Questions and predictions on a minibinder for creatine kinase M-type

Target, creatine kinase M-type: MPFGNTHNKFKLNYKPEEEYPDLSKHNNHMAKVLTLDLYKKLRDKETPSGFTLDDVIQTGVDNPGHPFIMTVGCVAGDEESYEVFKELFDPIISDRHGGYKPTDKHKTDLNHENLKGGRRPGPQLVAQQRSSGTGRRSRAHTLPRHCSRGEAEAVENSPLEVTLNSLTGEFKGKYYPLKSMTEKEQQQLIDDHFLFDKPVSPLLLASGMARDWPDARGIWHNDNKSFLVWVNEEDHLRVISMEKGGNMKEVFRRFCVGLQKIEEIFKKAGHPFMWNQHLGYVLTCPSNLGTGLRGGVHVKLAHLSKHPKFEEILTRLRLQKRGTGGVDTAAVGSVFDVSNADRLGSSEVEQVQLVVDGVKLMVEMEKKLEKGQSIDDMIPAQK
Starting minibinder: GMTNKEANRVYLEEMLAIQRSRGYTKEEMRQKLAFFEEIDDDFPLSFFSDEEIAIFWELFEELLD

The two are predicted to dock like this:
């Protein structure tokens, strides 16, 4: 792997027209924004930690994007990336987050009592939420074998396991370090659906993102297995609250309470979550900026999913659909994981509320279609 | 219009051509695909049915050769 910005320095010896990547077949937000003129302007810039334009765009150059699904195509290596490369990031953020402007401010609301309703939309409700820790995403996360060993070792060995194991009450739990995980522990976590449960990507598990990455650290869960934390290098965390039944209010309460306890301990240890007024929680992927939150509901939409306006309805509701990712869900064929599309520009409460309300409406639409009735008067207006 | 299977082949052929031009081994190419899914929340496999995912992986392994 390249050392620091040495690779970029070699590229700077050549004309920008020669080094500008061929983006002609790419379908990602980065490729649509990064013109040759913009490349010329940005190619010699560097963040304080040494992150360059080549580092920012490498994932989008290497991953051209799917014809039907537009990916982001760029990453931030540190908080300063979003400022140094703002002429690239600002349009991408706007396109991905419904027109979020460079002058807009993000609002955080983790007061779970502000959520209204939370009714069960179907046989099983799972909410997964993603939060990143306070650490800076190093070039090692962009380039798999390059890591800051000393920095990772200091964080991994000292505060994290003690921090998570100090949680009490409903958050009393157990930490499983990946480097020392036994086959029995691994199988138990798979059976409990905690280690890449019903993984969307068996390749991610098989390639050992957690196993072969020297800086992947572990999985923690509480005793009753309703709250889970996936721990990576430099305190990047995925915090998950889940419920088998359809009680989004309880799932969200547990998420908010647990996250706040973790955040306070990290802050006390000198590792506060990265946050600013414009972008909210600062994260590697622009798609996760703002809250870093995904509120998901599994819902069966056998008829609505065949309706000609299904995708338009989701877009108007600002929702996304995903497969359930499980091996066994293919037998049903019409169960979807429906979640908030936007993470930036609205609060945690607002994003979860939008899922609650939107799924309720889609279940009503599904019931009408099952009876052979029209849903034309229920389709949300274009705003 | 283009089917999901046709779209997946287009994607994989372009992506693998790029990885080959960089000199990655087959195992490194598998790791890059896993990395793309991890780092980009909008990565397309999460939007597919389990049957479509299985067909996607079969095609991926075919094209690695």
């Amino acid at each position: 792997m390249p050392f620091g910005n040495t690779h970029n320095k070699f590229k700077l010896n050549y004309k920008p027209e020669e080094e500008y990547p061929d983006l002609s077949k790419h379908n990602n937000h980065m490729a649509k924004v990064l013109t040759l003129d913009l490349y010329k302007k940005l190619r010699d810039k560097e963040t304080p930690s040494g992150f360059t334009l080549d580092d920012v765009i490498q994932t989008g150059v290497d991953n051209p994007g799917h014809p039907f699904i537009m990916t982001v195509g760029c990453v931030a290596g540190d908080e300063e990336s979003y400022e140094v490369f703002k002429e690239l990031f600002d349009p991408i953020i706007s396109d991905r987050h419904g027109g979020y402007k460079p002058t807009d401010k993000h609002k955080t609301d983790l007061n779970h009592e502000n959520l209204k309703g939370g009714r069960r939309p179907g046989p099983q409700l799972v909410a997964q939420q993603r939060s990143s820790g306070t650490g800076r995403r190093s070039r090692a996360h962009t380039l798999p074998r390059h890591c800051s060993r000393g920095e990772a070792e200091a964080v991994e060995n000292s505060p994290l396991e003690v921090t998570l194991n100090s949680l009490t009450g409903e958050f009393k739990g157990k930490y499983y370090p990946l480097k020392s995980m036994t086959e029995k522990e691994q199988q138990q976590l798979i059976d409990d659906h905690f280690l890449f449960d019903k993984p969307v990507s068996p390749l991610l598990l098989a390639s050992g993102m957690a196993r072969d990455w020297p800086d992947a650290r572990g999985i923690w869960h509480n005793d009753n297995k309703s709250f889970l934390v996936w721990v990576n290098e430099e305190d990047h965390l995925r915090v998950i609250s889940m419920e088998k039944g359809g009680n989004m209010k309880e799932v969200f309460r547990r998420f908010c309470v647990g996250l706040q306890k973790i955040e306070e301990i990290f802050k006390k240890a000198g590792h506060p979550f990265m946050w600013n007024q414009h972008l909210g929680y600062v994260l590697t992927c622009p798609s996760n900026l703002g809250t870093g939150l995904r509120g998901g509901v599994h819902v069966k939409l056998a008829h609505l999913s065949k309706h000609p306006k299904f995708e338009e309805i989701l877009t108007r509701l600002r929702l996304q659909k995903r497969g359930t990712g499980g091996v066994d869900t293919a037998a049903v064929g019409s169960v979807f994981d429906v979640s908030n599309a936007d993470r930036l520009g609205s609060s945690e409460v607002e994003q979860v509320q939008l899922v609650v309300d939107g799924v309720k409406l889609m279940v009503e639409m599904e019931k009408k279609l099952e009876k052979g009735q029209s849903i034309d008067d229920m389709i949300p207006a274009q705003k | 219009g283009m089917t999901n299977k046709e779209a997946n082949r287009v994607y994989l052929e372009e992506m693998l051509a790029i990885q080959r031009s960089r000199g990655y081994t087959k195992e490194e190419m598998r790791q890059k695909l896993a990395f793309f899914e991890e780092i980009d929340d909008d990565f397309p496999l999460s939007f597919f049915s389990d049957e479509e995912i299985a067909i996607f992986w079969e095609l991926f392994e075919e094209l690695l050769d």
Every structure and every binding outcome described here is computed from models, not measured in a laboratory.

Round 1 makes three substitutions in the starting design, the first incumbent: Asp41Pro, Leu45Lys and Ser46Gly. Asp41 sits in the loop between the binder's second and third helices. It packs on target Asn288, its backbone hydrogen-bonds to target Arg322, and its side chain forms salt bridges with target Arg322 and Arg343. Leu45 and Ser46 are in helix 3; Leu45 has no lasting contact, while Ser46 packs on target Arg322. How does the trio compare with the incumbent?

Prediction: binding is much weaker, and the incumbent stays. The model finds no dependable placement for the variant, so no new contacts can be read. One likely factor is that proline carries no charge to pair with the two arginines, but the three substitutions cannot be separated.

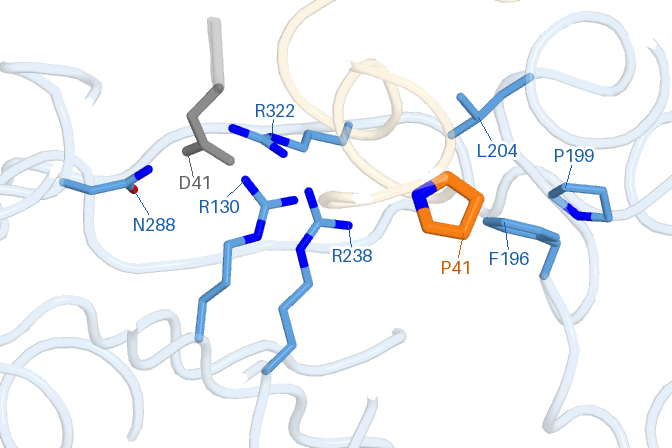
Close-up of Asp41Pro laid onto the earlier design's pose, near target Asn288, Arg322 and Arg238, with the old side chain gray, the new one orange and target residues blue. Only one of the repeated predictions is pictured each time, with dashes for its possible hydrogen bonds; some don't hold up in repeat predictions, and the text doesn't count them.

Round 2 returns to the same incumbent with Met2His, Leu33Arg and Phe43Leu. Met2, in the loop before helix 1, packs on target Phe68. Leu33, in helix 2, packs on target Leu203. Phe43, in helix 3, only grazes target Asn63 and Thr71. What do these three do together?

Prediction: affinity falls by a large margin, and the incumbent is kept. Again the modelled complex has no trustworthy arrangement. Arginine probably suits the nonpolar surface of Leu203 less well than leucine does, though the other two substitutions may matter as much.

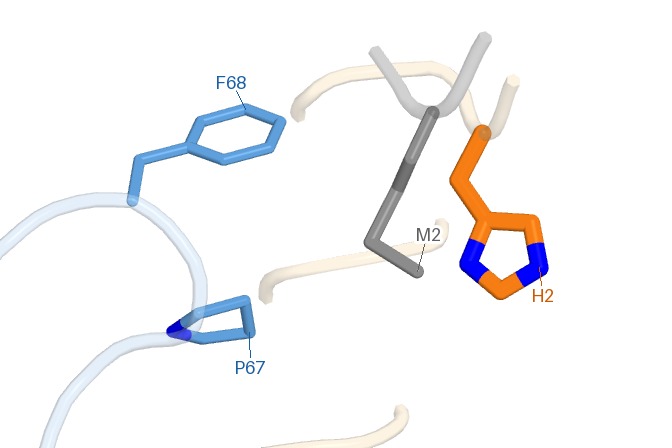
Close-up of Met2His laid onto the earlier design's pose, with target Pro67 and Phe68.

Round 3 pairs Tyr11Phe with Leu33Phe. Tyr11, in helix 1, hydrogen-bonds to target Asn63 and packs on target Asn63, Gly65 and His66. Leu33 is the helix 2 residue resting on target Leu203. Can two phenylalanines stand in here?

Prediction: the variant is expected to bind far worse, so the incumbent remains. No reliable pose emerges. Phe11 keeps an aromatic ring but has no hydroxyl for a hydrogen bond, and Phe33 is bulkier than leucine; nothing in this round shows which change matters.

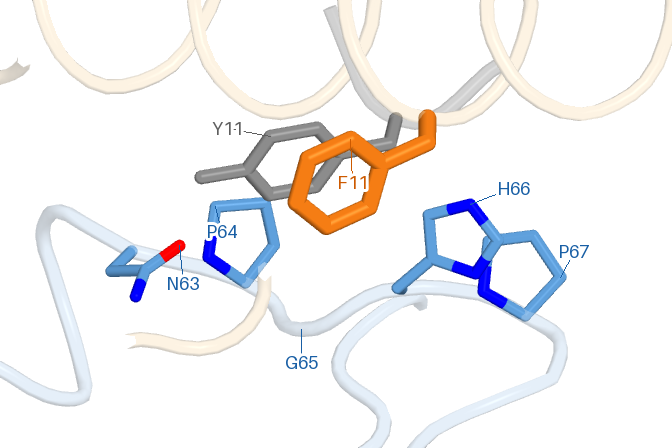
Close-up of Tyr11Phe laid onto the earlier design's pose, with target Asn63, Pro64, Gly65, His66 and Pro67.

Round 4 tries Gln31Asp and Ala34Asn, both in helix 2. Gln31 brushes target Ser207, and Ala34 packs on target Leu203. Does a change of polarity along this helix matter?

Prediction: binding is essentially unchanged, and the incumbent is not replaced. Asp31 has no lasting contact, and Asn34 lightly touches target Lys198. The original contacts here are few, which may be why so little changes.

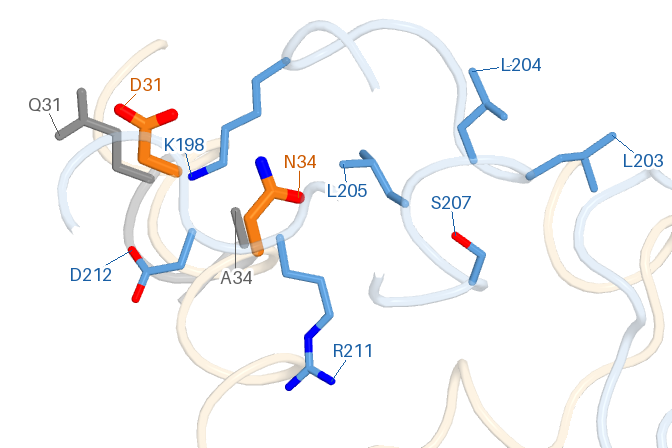
Close-up of Gln31Asp and Ala34Asn, with target Lys198, Leu203, Ser207 and Arg211 among the residues drawn.

Round 5 combines Tyr11Ile with Asp42Leu. Tyr11 still has its hydrogen bond to target Asn63 and its packing on Asn63, Gly65 and His66. Asp42, at the start of helix 3, packs on target Arg96 and forms a salt bridge with it. Can aliphatic side chains serve at both positions?

Prediction: binding is greatly reduced, and the incumbent holds its place. The model gives no usable pose. Leucine has no charge to offer Arg96, and isoleucine has no aromatic ring; either loss could contribute.

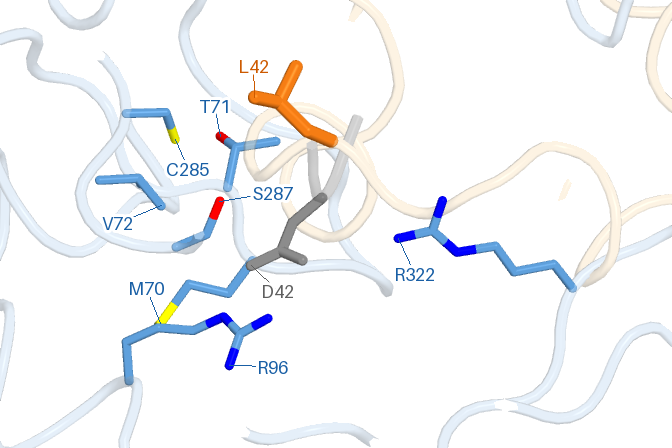
Close-up of Asp42Leu laid onto the earlier design's pose, with target Thr71, Val72, Arg96 and Ser287 among the residues drawn.

Round 6 makes Tyr11Arg and Ile39Ser. Tyr11 has the same contacts as before. Ile39, near the end of helix 2, packs on target Val75 and Thr284. What follows from placing polar side chains at both positions?

Prediction: affinity drops steeply, leaving the incumbent in place. The complex is not modelled with confidence. Serine is smaller and more polar than isoleucine, so it probably covers Val75 less well, while arginine gives up the ring at position 11. The two effects remain tangled.

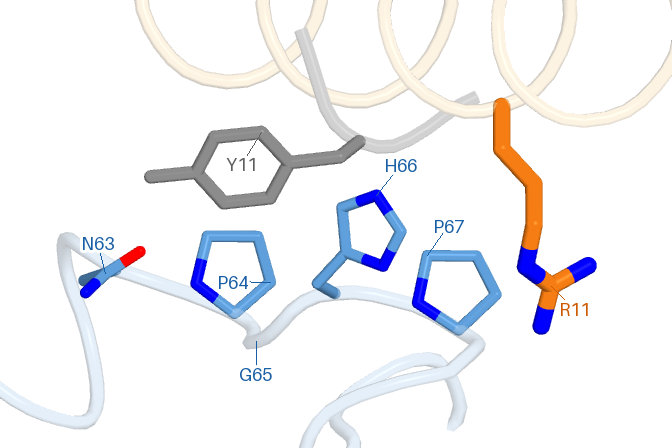
Close-up of Tyr11Arg laid onto the earlier design's pose, with target Asn63, Pro64, Gly65, His66 and Pro67.

Round 7 pairs Asn4Tyr with Tyr11Phe. Asn4, early in helix 1, barely reaches target Phe68. Tyr11 makes its usual hydrogen bond to target Asn63 and packs on Asn63, Gly65 and His66. How does this pair fare?

Prediction: binding is stronger, and the variant becomes the new incumbent. Tyr4 now packs on target His66, Phe68 and Ile69. Phe11 keeps all its packing but loses the hydrogen bond. The pose shifts, and binder Tyr24 gains packing and a hydrogen bond at target Asp62. The added aromatic surface at position 4 is a plausible help. The result also shows that Phe11 can belong to a well-ranked design, whatever lies behind round 3.

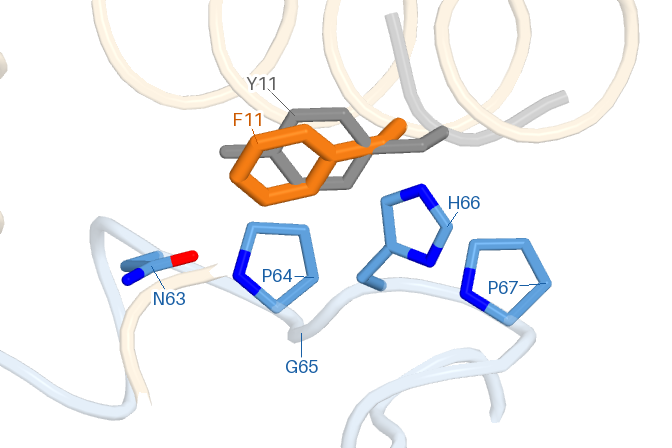
Close-up of Tyr11Phe, with target Asn63, Pro64, Gly65, His66 and Pro67.

Round 8 starts from that new incumbent and makes Glu28Thr and Phe47Tyr. Glu28, in helix 2, has no lasting target contact. Phe47, in the loop after helix 3, packs on target Ile69. Is this pair tolerated?

Prediction: the variant is expected to bind much worse, and the incumbent stays. No dependable pose is found. Tyrosine puts a polar hydroxyl on a ring that sits by nonpolar Ile69, but that is a modest change, and the contacts do not really explain so large a drop.

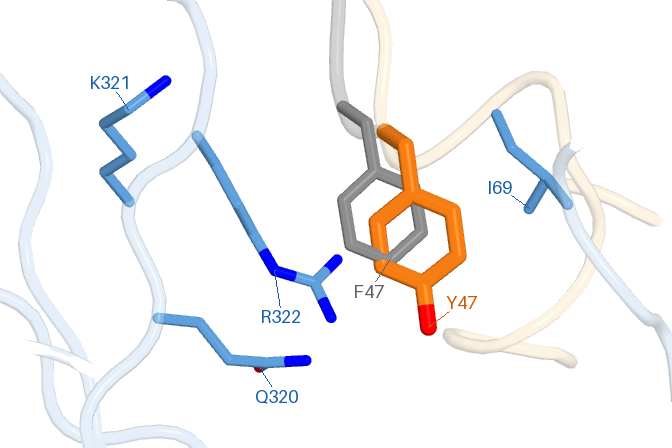
Close-up of Phe47Tyr laid onto the earlier design's pose, with target Ile69, Gln320, Lys321 and Arg322.

Round 9 makes Arg22Lys, Ser46Leu and Phe48Tyr. Arg22, at the end of helix 1, forms a salt bridge with target Asp62. Ser46 now only skims target Arg322. Phe48, in the loop before helix 4, packs on target Ile69. What does this set do?

Prediction: affinity rises, and the variant takes over as incumbent. Lys22 keeps the salt bridge. Leu46 packs on target His66, Phe68 and Ile69. Tyr48 packs on target Val332 and Phe336, and its side chain hydrogen-bonds to the backbone of Val335. The pose moves as well, and Tyr4 loses its packing on His66 and Ile69. More nonpolar cover from Leu46 is a reasonable explanation, with Tyr48 possibly sharing in it.

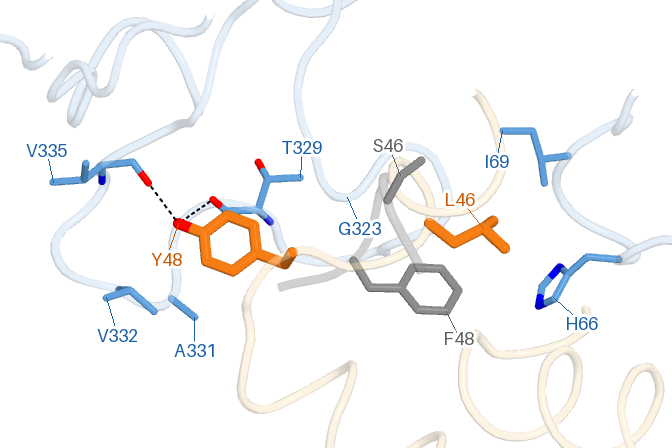
Close-up of Ser46Leu and Phe48Tyr, with target His66, Ile69, Val332 and Val335 among the residues drawn.

Round 10 makes Tyr4Lys and Ile55Glu. Tyr4 now packs only on target Phe68, and Ile55, in helix 4, has no lasting contact with the target. Does charge at these two positions change the picture?

Prediction: the variant is predicted to bind better and becomes the incumbent. The backbone of Lys4 hydrogen-bonds to target Asp328, while Glu55 still makes no steady contact. Elsewhere, Asp41 gains a salt bridge and a backbone hydrogen bond to target Arg294, and Phe43 packs on target His66. Because the new bond at position 4 comes from the backbone, the value of the lysine side chain itself is unclear.

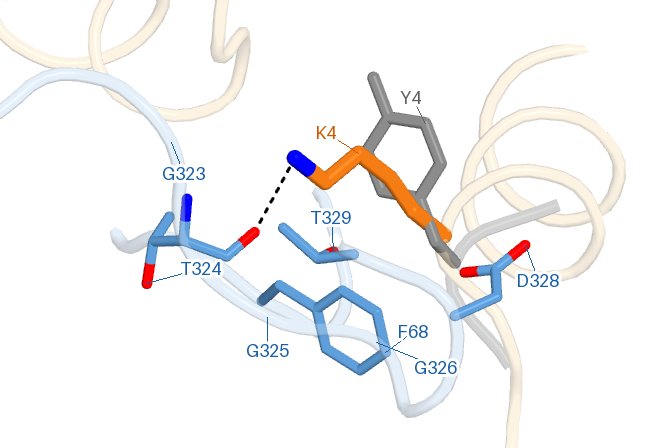
Close-up of Tyr4Lys, with target Phe68, Gly326, Asp328 and Thr329 among the residues drawn.

Round 11 makes Asp42Asn and Leu45Ile, both in helix 3. Asp42 packs on target Arg96 and forms a salt bridge with it. Leu45 now packs on target Gln320 and Arg322 and shares a backbone-to-backbone hydrogen bond with Gly323. Are these close relatives good enough?

Prediction: binding is far weaker, and the incumbent is retained. Asn42 hydrogen-bonds to Arg96 and to the backbone of target Met70, and packs on Thr71. Ile45 has no lasting contact. The pose shifts, and the backbone bonds from Lys4 to Asp328 and from Asp41 to Arg294 disappear. Asparagine has no charge, so a salt bridge gives way to a hydrogen bond; that may be costly, but so may the lost contacts of Leu45.

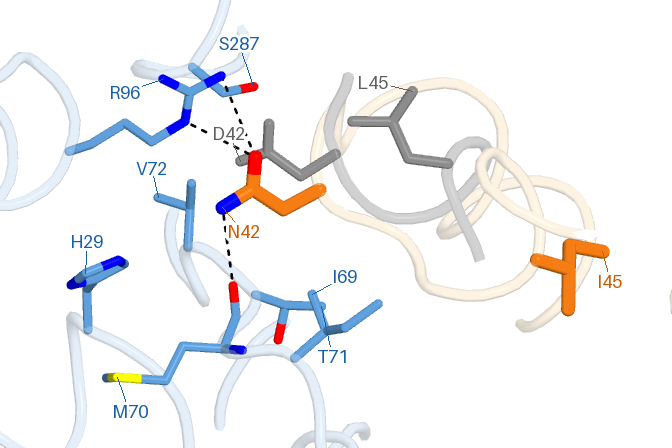
Close-up of Asp42Asn and Leu45Ile, with target Ile69, Met70, Thr71 and Arg96 among the residues drawn.

Round 12 makes Lys22Arg and Ala34Arg. Lys22 forms the salt bridge with target Asp62, and Ala34 currently has no steady contact. What do two arginines bring?

Prediction: binding is reduced, plainly but not drastically, and the incumbent stays. Arg22 preserves the salt bridge. Arg34 packs on target Arg211 and lies close to target Lys198. Like charges repel, which probably counts against Arg34, although the pose also shifts and Met2 loses its packing on Phe68.

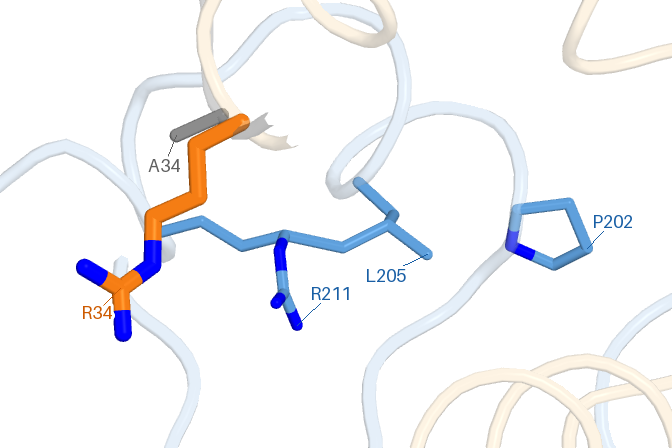
Close-up of Ala34Arg, with target Pro202, Leu205 and Arg211.

Round 13 makes Met15Ile, Ala34Ile and Leu45Arg. Met15, in helix 1, packs on target Asn63 and Pro64. Ala34 has no steady contact, and Leu45 has its packing on Gln320 and Arg322 plus the backbone bond with Gly323. How does this trio compare?

Prediction: affinity falls sharply, and the incumbent is unchanged. Ile15 touches Asn63 but no longer Pro64, Ile34 merely grazes Arg211, and Arg45 still packs on Gln320 and Arg322 without the bond to Gly323. Putting a positive charge beside Arg322 is a likely drawback, though the share of each substitution is unknown.

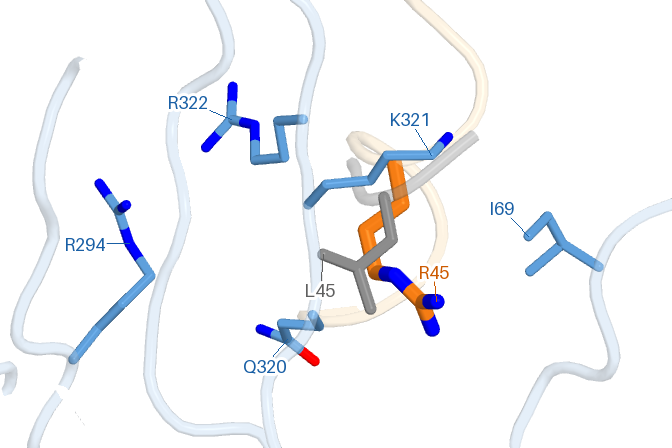
Close-up of Leu45Arg, with target Ile69, Arg294, Gln320, Lys321 and Arg322.

The best design overall is therefore the one from round 10, predicted to bind far better than the start. It carries Asn4Lys, Tyr11Phe, Arg22Lys, Ser46Leu, Phe48Tyr and Ile55Glu.

Final design: GMTKKEANRVFLEEMLAIQRSKGYTKEEMRQKLAFFEEIDDDFPLLFYSDEEIAEFWELFEELLD

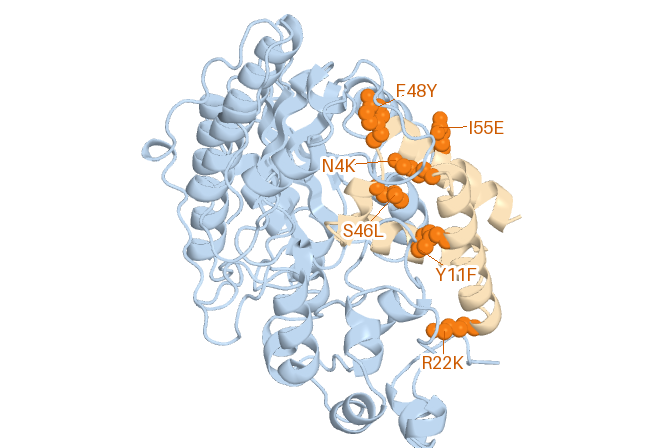
The whole final complex, with the target pale blue, the binder pale orange and the side chains that differ from the start shown as orange spheres.

What, then, does this target want from a binder? The predictions favor negative charge facing its arginines. Asp42 pairs with Arg96, and Asp41 with Arg294 and Arg343; uncharged replacements at either position appear only in much weaker variants, always alongside other substitutions. They favor positive charge at position 22, where lysine and arginine both pair with Asp62.

Around target residues Asn63 to Phe68, the predictions favor nonpolar and aromatic cover. Position 11 suits an aromatic ring: Phe11 serves in the final design, while isoleucine and arginine appear only in much weaker variants. Leu46 and Met2 pack on Phe68, and Met15 on Asn63 and Pro64. Leucine looks best at position 45, since lysine, isoleucine and arginine all accompany large predicted losses. Tyrosine at position 48 offers both a ring for Val332 and a hydroxyl for nearby backbone. Position 4 is more open, as tyrosine and lysine each occur in an improved design.

What should be avoided? Probably extra positive charge near Lys198, Arg211 or Arg322, and polar replacements for Ile39 or Leu33, which sit on nonpolar target residues. Position 34 seems to gain nothing from a larger side chain. Most of these substitutions were tried in company, so each lesson is a lead to test singly, not a settled rule.